The target is thioredoxin from the Terrabacteria group.

Target sequence: MAIQYVDDESFKEQIKEGFVIVDFFSTTCVPCKAFSRILEELDAELPFINIVKVNTTDYPKLGKENRIFGVPTVQFYKDGEKKFEHVGVMEVEEIKEKITEFMY

Starting nanobody, numbered sequentially along the chain: QLQLVESGGGLVQPGGSLRLSCEASGSISRILTMAWYRQAPGKQRELVAWITSGGSTKYADSVKGRFTISRDNAKNTVYLQMNSLRPEDTAIYYCAAFVIESSTIAKHWGKGTPVTVSS

Folding the sequences together gives this model.
């Protein structure tokens, strides 16, 4: 599964089971662009990791419901439960370390 | 240490079939996912298919409907059934395993098995 962009309804479907990395971003956010490239590198390296992207400009309800006050914000979900949250950019190796911590 | 050994490659006519095998041995308990990649001459190595330890699968668009990845956990072996082969499927096929090692995820490669599809 490659990187998927979601709306209000597909977000719920994508996070409800399995391990999912969610990136909340906005259209005009410069550090979000850098983080998107990091996530593309992660996806190329670990193609079996599910990555979901939420555009908070297009879907402000999702940003509000998830209490997103800064972008980029990354969250890890396992079987519908949020396990980890980080505000700001993370490097690929940091993400991989957190995956090993929360994926099981 | 983890070792991956591919087999089953060869020369086949267009429209034919081959079944590739990848046997994992050694430190296999931490494998998250196994995959097949391929590399045609002069091209970059590309993902063909993957299968997780739980059995979820995914395929490159170029092989969907023609290739099937499967797993035999008792033999620690992953298979790639390749049907309706085309000349553009000609490549060295590599097995890969994604393994948890020292707080990260590492990728291990097999040595590859060549596949040639030609008249």
């Amino acid at each position: 599964m490659a990187i998927q962009y979601v709306d209000d309804e597909s977000f719920k479907e994508q996070i409800k089971e399995g391990f999912v990395i969610v990136d909340f971003f906005s259209t005009t956010c410069v550090p979000c662009k850098a983080f998107s490239r990091i996530l593309e590198e992660l996806d190329a390296e670990l193609p079996f990791i599910n990555i979901v992207k939420v555009n908070t400009t297009d879907y402000p309800k999702l940003g509000k419901e998830n209490r997103i006050f800064g972008v980029p914000t990354v969250q890890f979900y396992k079987d519908g439960e949020k396990k980890f949250e980080h505000v700001g950019v993370m490097e690929v190796e940091e993400i991989k370390e957190k995956i090993t911590e929360f994926m099981y | 240490q983890l070792q991956l050994v591919e087999s089953g490659g060869g020369l086949v006519q267009p429209g034919g079939s081959l079944r590739l095998s990848c046997e994992a041995s050694g430190s296999i308990s931490r494998i998250l996912t196994m995959a097949w990649y391929r590399q045609a001459p002069g091209k970059q190595r590309e993902l063909v298919a993957w299968i997780t330890s739980g059995g979820s699968t995914k395929y490159a668009d170029s092989v969907k409907g023609r290739f099937t990845i499967s797993r035999d956990n008792a033999k620690n072996t992953v298979y790639l059934q390749m049907n309706s082969l085309r000349p553009e499927d000609t490549a060295i096929y590599y097995c890969a395993a994604f393994v948890i090692e020292s707080s990260t995820i590492a990728k291990h490669w097999g040595k590859g098995t060549p596949v040639t599809v030609s008249s």

All structures and binding effects here are computed rather than measured, so they may be mistaken.

## Design 1: T33A

Problem: Thr33, in the binder's CDR1 loop, rests against the target's Phe48. What does the replacement T33A do?

Solution: It is predicted to strengthen binding, and this design becomes the parent, the best so far and the basis for further changes. Ala33 still meets Phe48, and binder Thr52 joins it. Binder Ile105 reaches target Thr100, while binder Lys58 stops packing against target Met1. The smaller side chain probably lets Phe48 settle more snugly.

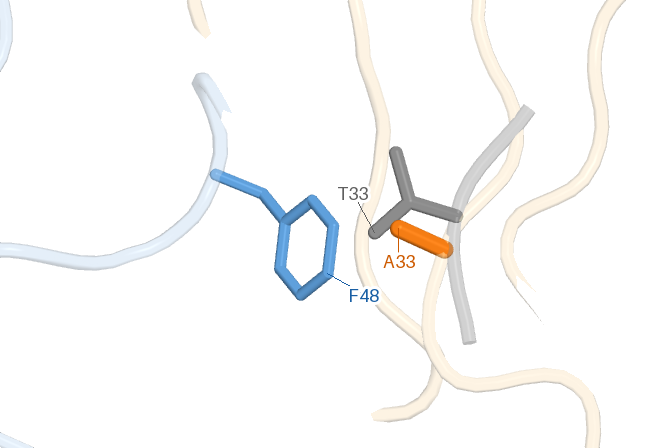
T33A beside target Phe48, with the old side chain gray, the new one orange and the target blue. Throughout, dashed lines are the polar contacts of just the one model drawn; the text follows the consensus of the predictions, so the two can differ.

## Design 2: F98P

Problem: Phe98, in the binder's CDR3, lies against Leu46, Pro47 and Phe48 in a target loop. How does F98P fare?

Solution: It is far inferior by the score, so the parent stays. Pro98 touches only Phe48, and binder Thr52 loses that residue. Binder Lys107 gains a hydrogen bond to the backbone of target Glu45, but this apparently cannot repay the loss of a broad nonpolar contact.

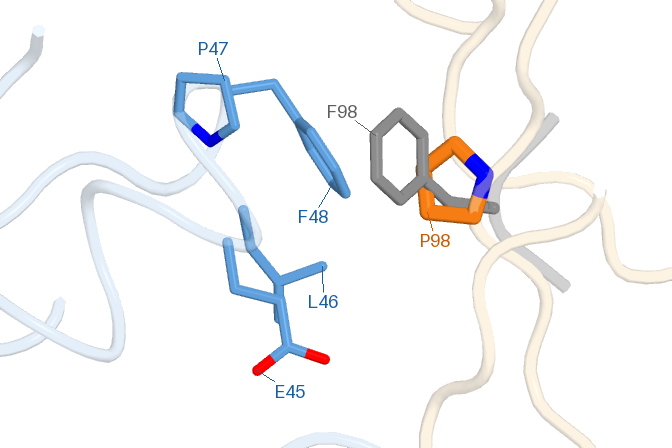
F98P with target Glu45, Leu46, Pro47 and Phe48.

## Design 3: F98T

Problem: F98T puts a small, branched side chain where the binder's ring spans target Leu46, Pro47 and Phe48. What follows?

Solution: The replacement is expected to reduce affinity greatly and is dropped. Thr98 retains only Phe48, although binder Ile105 reaches target Lys96 and binder Lys107 bonds to the backbone of target Glu45. Threonine lacks proline's backbone constraints, so lost packing is the likelier cause in both designs.

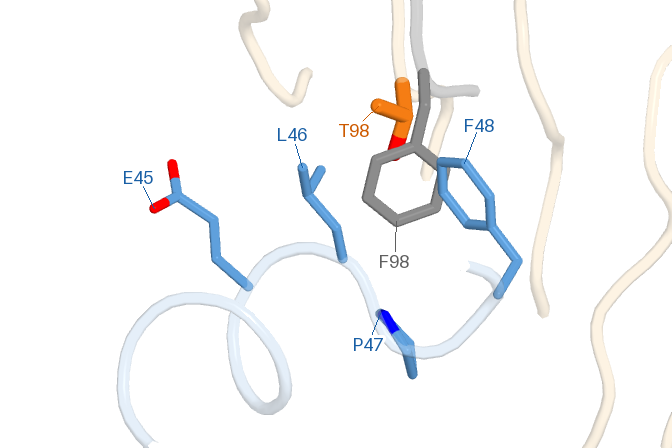
F98T beside the target stretch from Glu45 to Phe48.

## Design 4: F98D

Problem: What if F98D exchanges the same binder ring, with its contacts to target Leu46, Pro47 and Phe48, for a carboxylate?

Solution: Binding is predicted to weaken sharply, and Phe98 is kept. Asp98 meets Phe48 alone, and binder Ile105 leaves target Thr100. Besides being short, aspartate probably pays a price for shedding water beside nonpolar side chains.

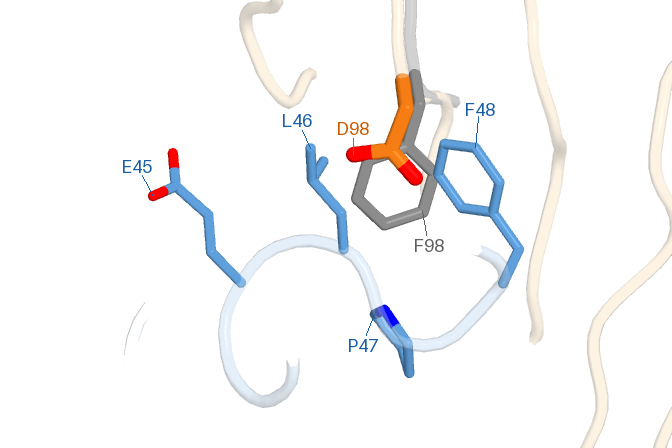
F98D facing target Glu45, Leu46, Pro47 and Phe48.

## Design 5: K58N

Problem: In the parent, Lys58 of CDR2 hydrogen-bonds to the backbone of target Met1. How does K58N compare?

Solution: It is superior by the score and becomes the new parent. Asn58 only grazes Met1, and binder Ile105 loses target Thr100, so the contacts do not explain the gain. One possibility is that a neutral, polar group is easier to accommodate than a charged one at this edge.

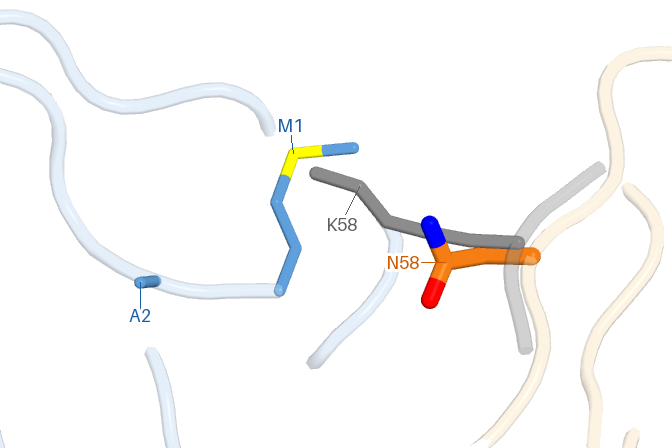
K58N near target Met1 and Ala2.

## Design 6: W50Y

Problem: Trp50, in the binder's CDR2, covers target Met1, Pro47 and Phe48. What is the effect of W50Y?

Solution: Predicted binding is essentially unchanged, and the parent keeps Trp50. Tyr50 gives up Met1 but holds Pro47 and Phe48. This suggests that an aromatic face against those two residues does most of the work here.

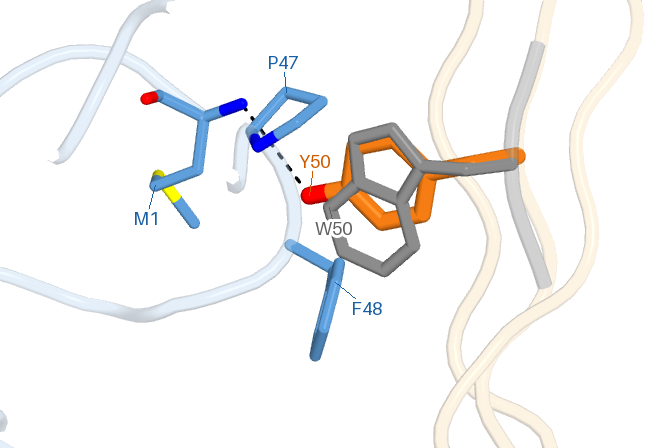
W50Y with target Met1, Pro47 and Phe48.

## Design 7: L32I, S102R, S103G

Problem: Binder Leu32, in CDR1, contacts target Phe48, Met103 and Tyr104. In CDR3, Ser102 has no stable partner, and Ser103 brushes target Lys96, Glu97 and Thr100. What do L32I, S102R and S103G do together?

Solution: They are expected to enhance affinity, and all three pass into the parent. Ile32 keeps Phe48 and Tyr104 but not Met103, while Arg102 remains unengaged. The backbones of binder Gly103 and Ile105 now hydrogen-bond to target Thr100 and Lys96, respectively. Glycine's flexibility may let CDR3 fit along this target helix, though no single replacement can be credited.

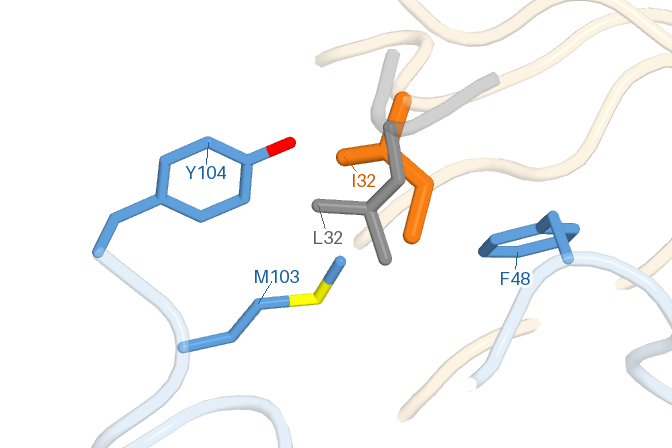
L32I with target Phe48, Met103 and Tyr104.

## Design 8: A33M

Problem: Binder Ala33 presents a methyl group to target Phe48. What happens when A33M supplies a longer nonpolar side chain?

Solution: The design is far inferior by the score, and Ala33 stays. Met33 reaches target Pro47 as well as Phe48, but binder Trp50, Thr52 and Ile100 lose target Met1, Phe48 and Tyr104, respectively. Bulk here seems to push the surfaces apart, which agrees with alanine's advantage over threonine.

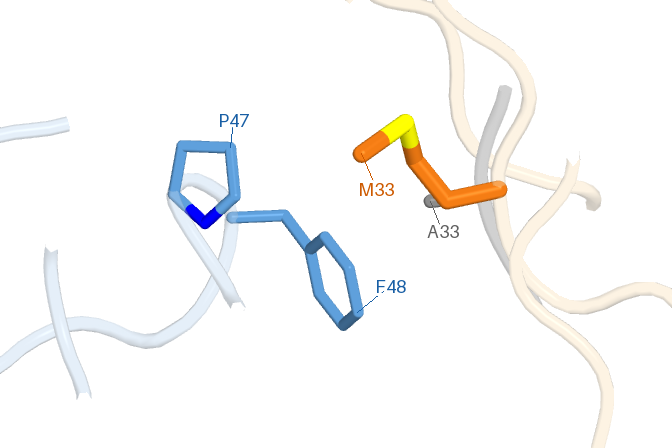
A33M beside target Pro47 and Phe48.

## Design 9: S53R, I105R, K107R

Problem: Binder Ser53, in CDR2, hydrogen-bonds to target Tyr104. In CDR3, Ile105 nestles against target Leu46 and Ile99 and bonds through its backbone to Lys96, while binder Lys107 skims target Glu45. What comes of S53R, I105R and K107R?

Solution: The trio is predicted to weaken binding and is not kept. The binder shifts, leaving Arg105 barely at Glu45 and Arg107 barely at target Ala44 and Glu45. Arg53 packs against Tyr104 and, like binder Ile32, makes a backbone hydrogen bond to it. Binder Ile100 trades Tyr104 for Lys96 and Ile99, and binder Gly103 loses its bond to target Thr100. Putting a charge in place of Ile105 at a nonpolar patch is a plausible cause, though it is not isolated.

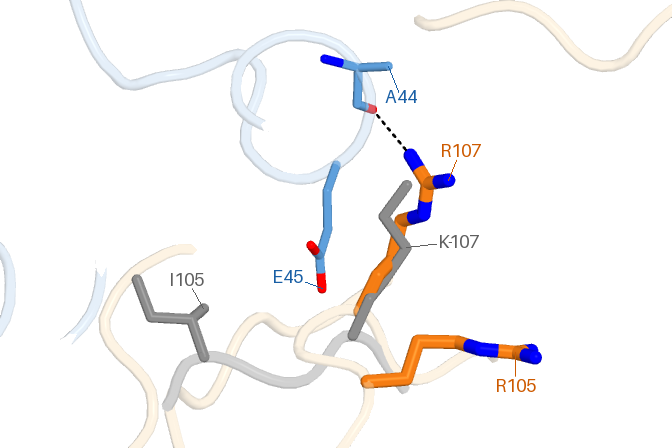
I105R and K107R near target Ala44 and Glu45, with the old binder laid onto the new pose.

## Design 10: R30T, I100L, K107L

Problem: Binder Arg30, in CDR1, has no lasting target contact. In CDR3, Ile100 leans on target Thr100 and Tyr104, and Lys107 lightly touches target Glu45. How do R30T, I100L and K107L fare?

Solution: They are expected to reduce affinity, so the parent stands. Leu100 keeps the same partners, and neither Thr30 nor Leu107 engages the target steadily. Binder Gly103 loses its hydrogen bond to target Thr100, which may reflect a disturbed CDR3, but the responsible replacement is unclear.

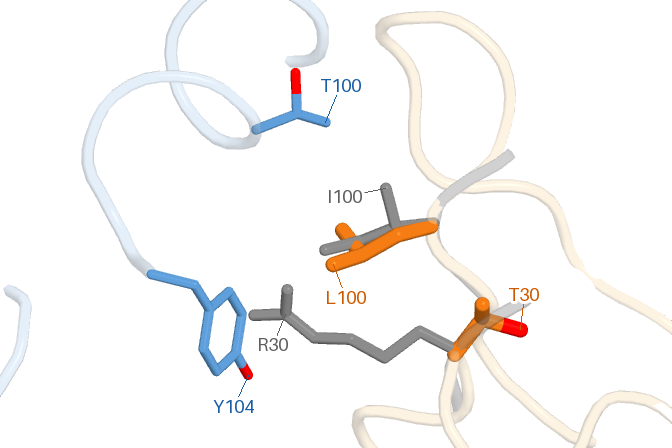
I100L and R30T, shown with target Thr100 and Tyr104.

## Design 11: A33G, T52V, F98I

Problem: Binder Ala33, Thr52 and Phe98 all meet target Phe48, and Phe98 also covers Leu46 and Pro47. What results from A33G, T52V and F98I?

Solution: Predicted binding weakens greatly, and none is retained. Val52 holds Phe48, but Gly33 hardly reaches it, and Ile98 keeps Leu46 and Phe48 while missing Pro47. Binder Lys107 gains a bond to the backbone of target Glu45. Together the replacements probably leave the target loop too loosely enclosed.

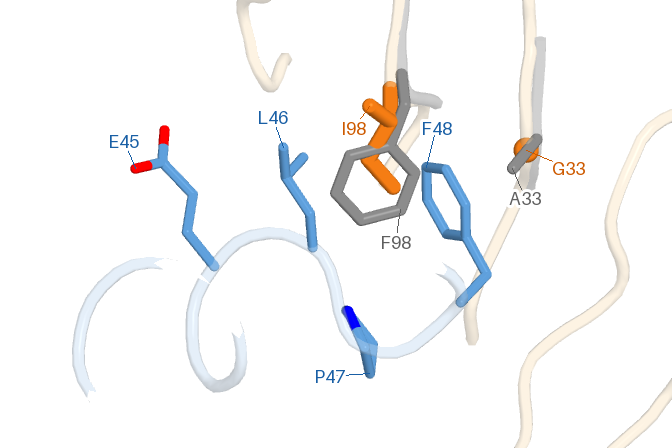
F98I and A33G with target Glu45, Leu46, Pro47 and Phe48.

## Design 12: N58L, I100V, G103P

Problem: Binder Asn58 grazes target Met1, binder Ile100 contacts target Thr100 and Tyr104, and the backbone of binder Gly103 bonds to that same threonine. What do N58L, I100V and G103P change?

Solution: By the score this design is far inferior, and it is set aside. Leu58 packs against Met1 and Pro103 against target Glu97. Binder Arg102 reaches Thr100, and binder Trp50 bonds to the backbone of target Pro47. However, Val100 loses Tyr104, and CDR3 loses its backbone bonds to target Thr100 and Lys96. These losses seem to outweigh the added contacts.

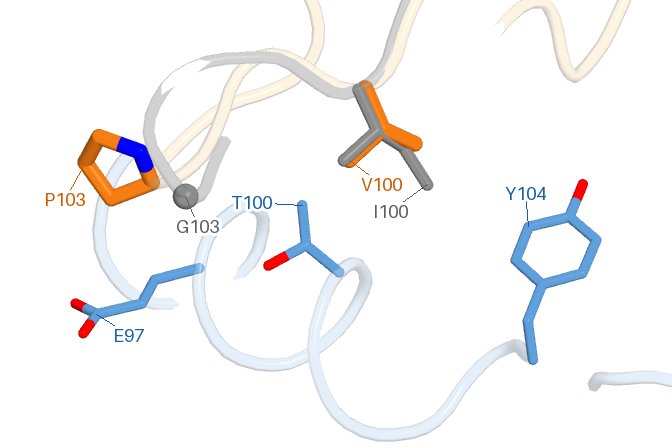
G103P and I100V beside target Glu97, Thr100 and Tyr104.

## Design 13: W50F, F98M, I100V

Problem: Binder Trp50 and Phe98 share target Pro47 and Phe48, also touching Met1 and Leu46, respectively. Binder Ile100 meets target Thr100 and Tyr104. How does a design with W50F, F98M and I100V compare?

Solution: It is inferior by the score, leaving the parent in place. Phe50 loses Met1, Met98 loses Pro47 and Val100 loses Tyr104, while binder Lys107 bonds to the backbone of target Glu45. Thinner packing is the likely cost, though it cannot be divided among the three.

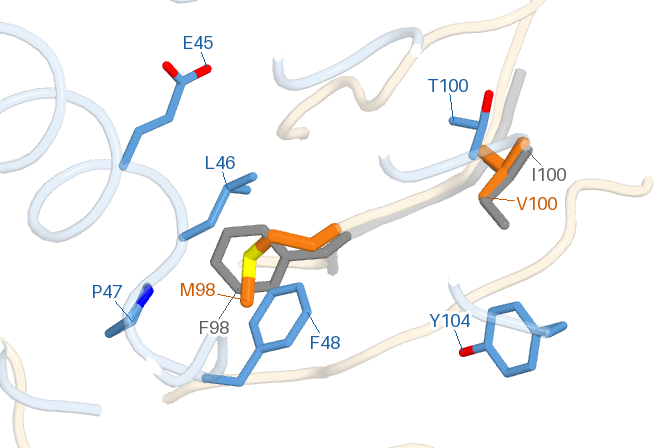
F98M and I100V with target Glu45 to Phe48, Thr100 and Tyr104.

## Design 14: T104Y

Problem: The binder's Thr104, in CDR3, makes glancing contact with Glu93, Lys96, Glu97 and Thr100 on the target helix. What does T104Y do?

Solution: A large reduction in affinity is expected, so threonine stays. The new tyrosine merely brushes Thr100. Binder Ile105 loses its backbone bond to Lys96, and binder Trp50 and Thr52 lose target Met1 and Phe48, respectively. Such scattered losses suggest that the ring does not fit beside the helix and unsettles the wider interface.

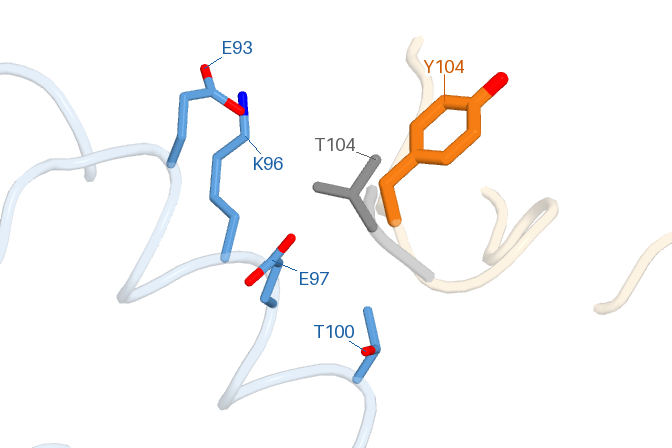
Binder T104Y with target Glu93, Lys96, Glu97 and Thr100.

## Design 15: W50M

Problem: W50M places a flexible, nonpolar chain where binder Trp50 contacts target Met1, Pro47 and Phe48. What is the result?

Solution: It is predicted to weaken binding greatly and is discarded. Met50 keeps Pro47 and Phe48 but not Met1, just as tyrosine does, yet here binder Thr52 also loses Phe48. A flat, rigid ring probably supports this pocket in a way that methionine cannot.

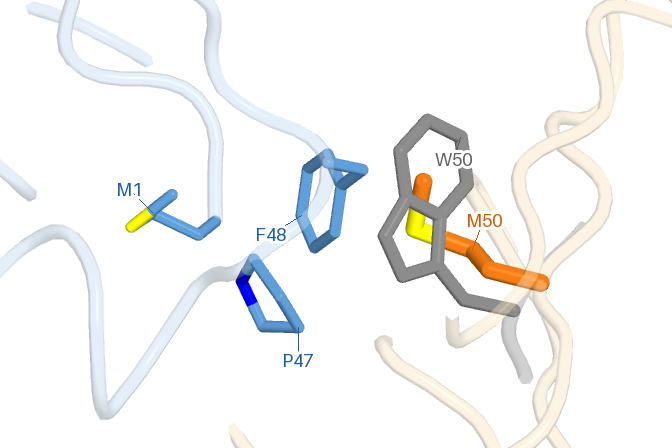
W50M beside target Met1, Pro47 and Phe48.

## Design 16: R30V, G103Y, I105Q

Problem: Binder Arg30 has no steady partner. Binder Gly103 and Ile105 make backbone bonds to target Thr100 and Lys96, and Ile105 also contacts target Leu46 and Ile99. What follows from R30V, G103Y and I105Q?

Solution: The design is far inferior by the score and is not kept. Its placement on the target is too uncertain for contacts to be read. Crowding at binder position 103 and a polar group at 105 could both contribute, but this is conjecture.

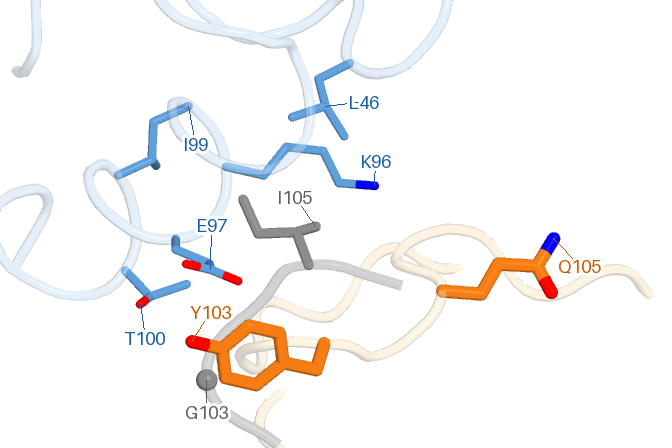
I105Q and G103Y laid onto the parent's pose, with target Leu46, Lys96, Glu97, Ile99 and Thr100.

## Design 17: G103P

Problem: Binder Gly103 hydrogen-bonds through its backbone to target Thr100. What does G103P do by itself?

Solution: It is expected to reduce affinity, and glycine remains. Pro103 rests on target Glu97, but the Thr100 bond disappears, as do binder Ile105's bond to target Lys96 and binder Trp50's contact with target Met1. Proline has no amide hydrogen and restricts the backbone, which probably spoils the loop's fit to the helix.

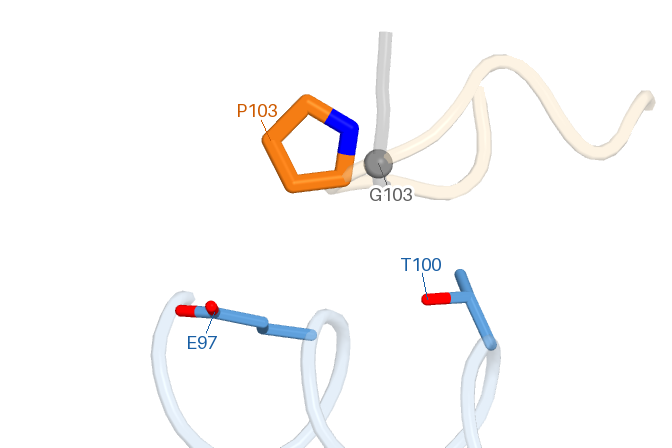
G103P next to target Glu97 and Thr100.

## Design 18: N58D

Problem: Binder Asn58 only just reaches target Met1. How does N58D, similar in shape but negatively charged, fare?

Solution: Binding is predicted to weaken, so Asn58 stays. Asp58 gains a hydrogen bond to the Met1 backbone, which does not explain the decline. Lysine also bonds there and also trails asparagine, so holding either charge at this edge may cost more than the bond returns.

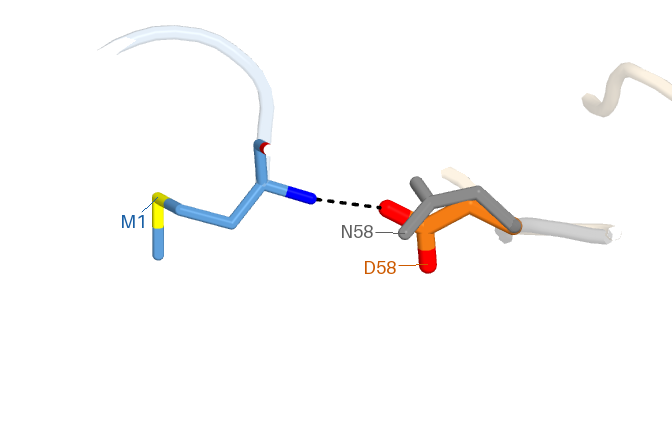
N58D beside target Met1.

## What the target wants

The best overall is design 7, which carries T33A, K58N, L32I, S102R and S103G. It is far superior to the start by the score, and its interface is predicted with confidence.

Final sequence: QLQLVESGGGLVQPGGSLRLSCEASGSISRIIAMAWYRQAPGKQRELVAWITSGGSTNYADSVKGRFTISRDNAKNTVYLQMNSLRPEDTAIYYCAAFVIERGTIAKHWGKGTPVTVSS

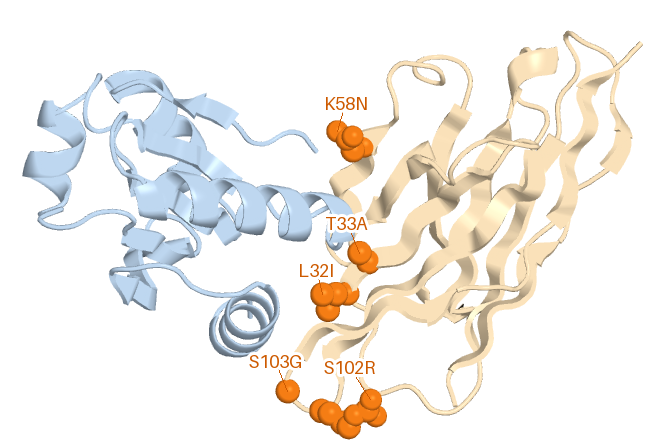
The final complex, with the target pale blue, the binder pale orange and side chains that differ from the start as orange spheres.

The predictions favor a close nonpolar fit around the target's Leu46, Pro47 and Phe48. On the binder, this means phenylalanine at 98, an aromatic ring at 50 (tryptophan or tyrosine) and a small alanine at 33, supported by Ile32, Thr52 and framework Leu47.

Along the target's last helix and tail, they favor a flexible Gly103 in the binder, with CDR3 backbone bonds to target Thr100 and Lys96. Binder Ile105 covers target Leu46 and Ile99, while binder Ile100 and Ser53 engage target Tyr104. These three seem worth keeping, although they are changed only in combinations. At binder position 58, neutral asparagine is preferred to lysine or aspartate.

The binder changes to avoid, by these predictions, are removing the ring at 50 or 98, adding bulk at 33 or 104, and placing proline at 103. A new contact tends not to help when it comes at the expense of the loop packing or the bonds to the helix.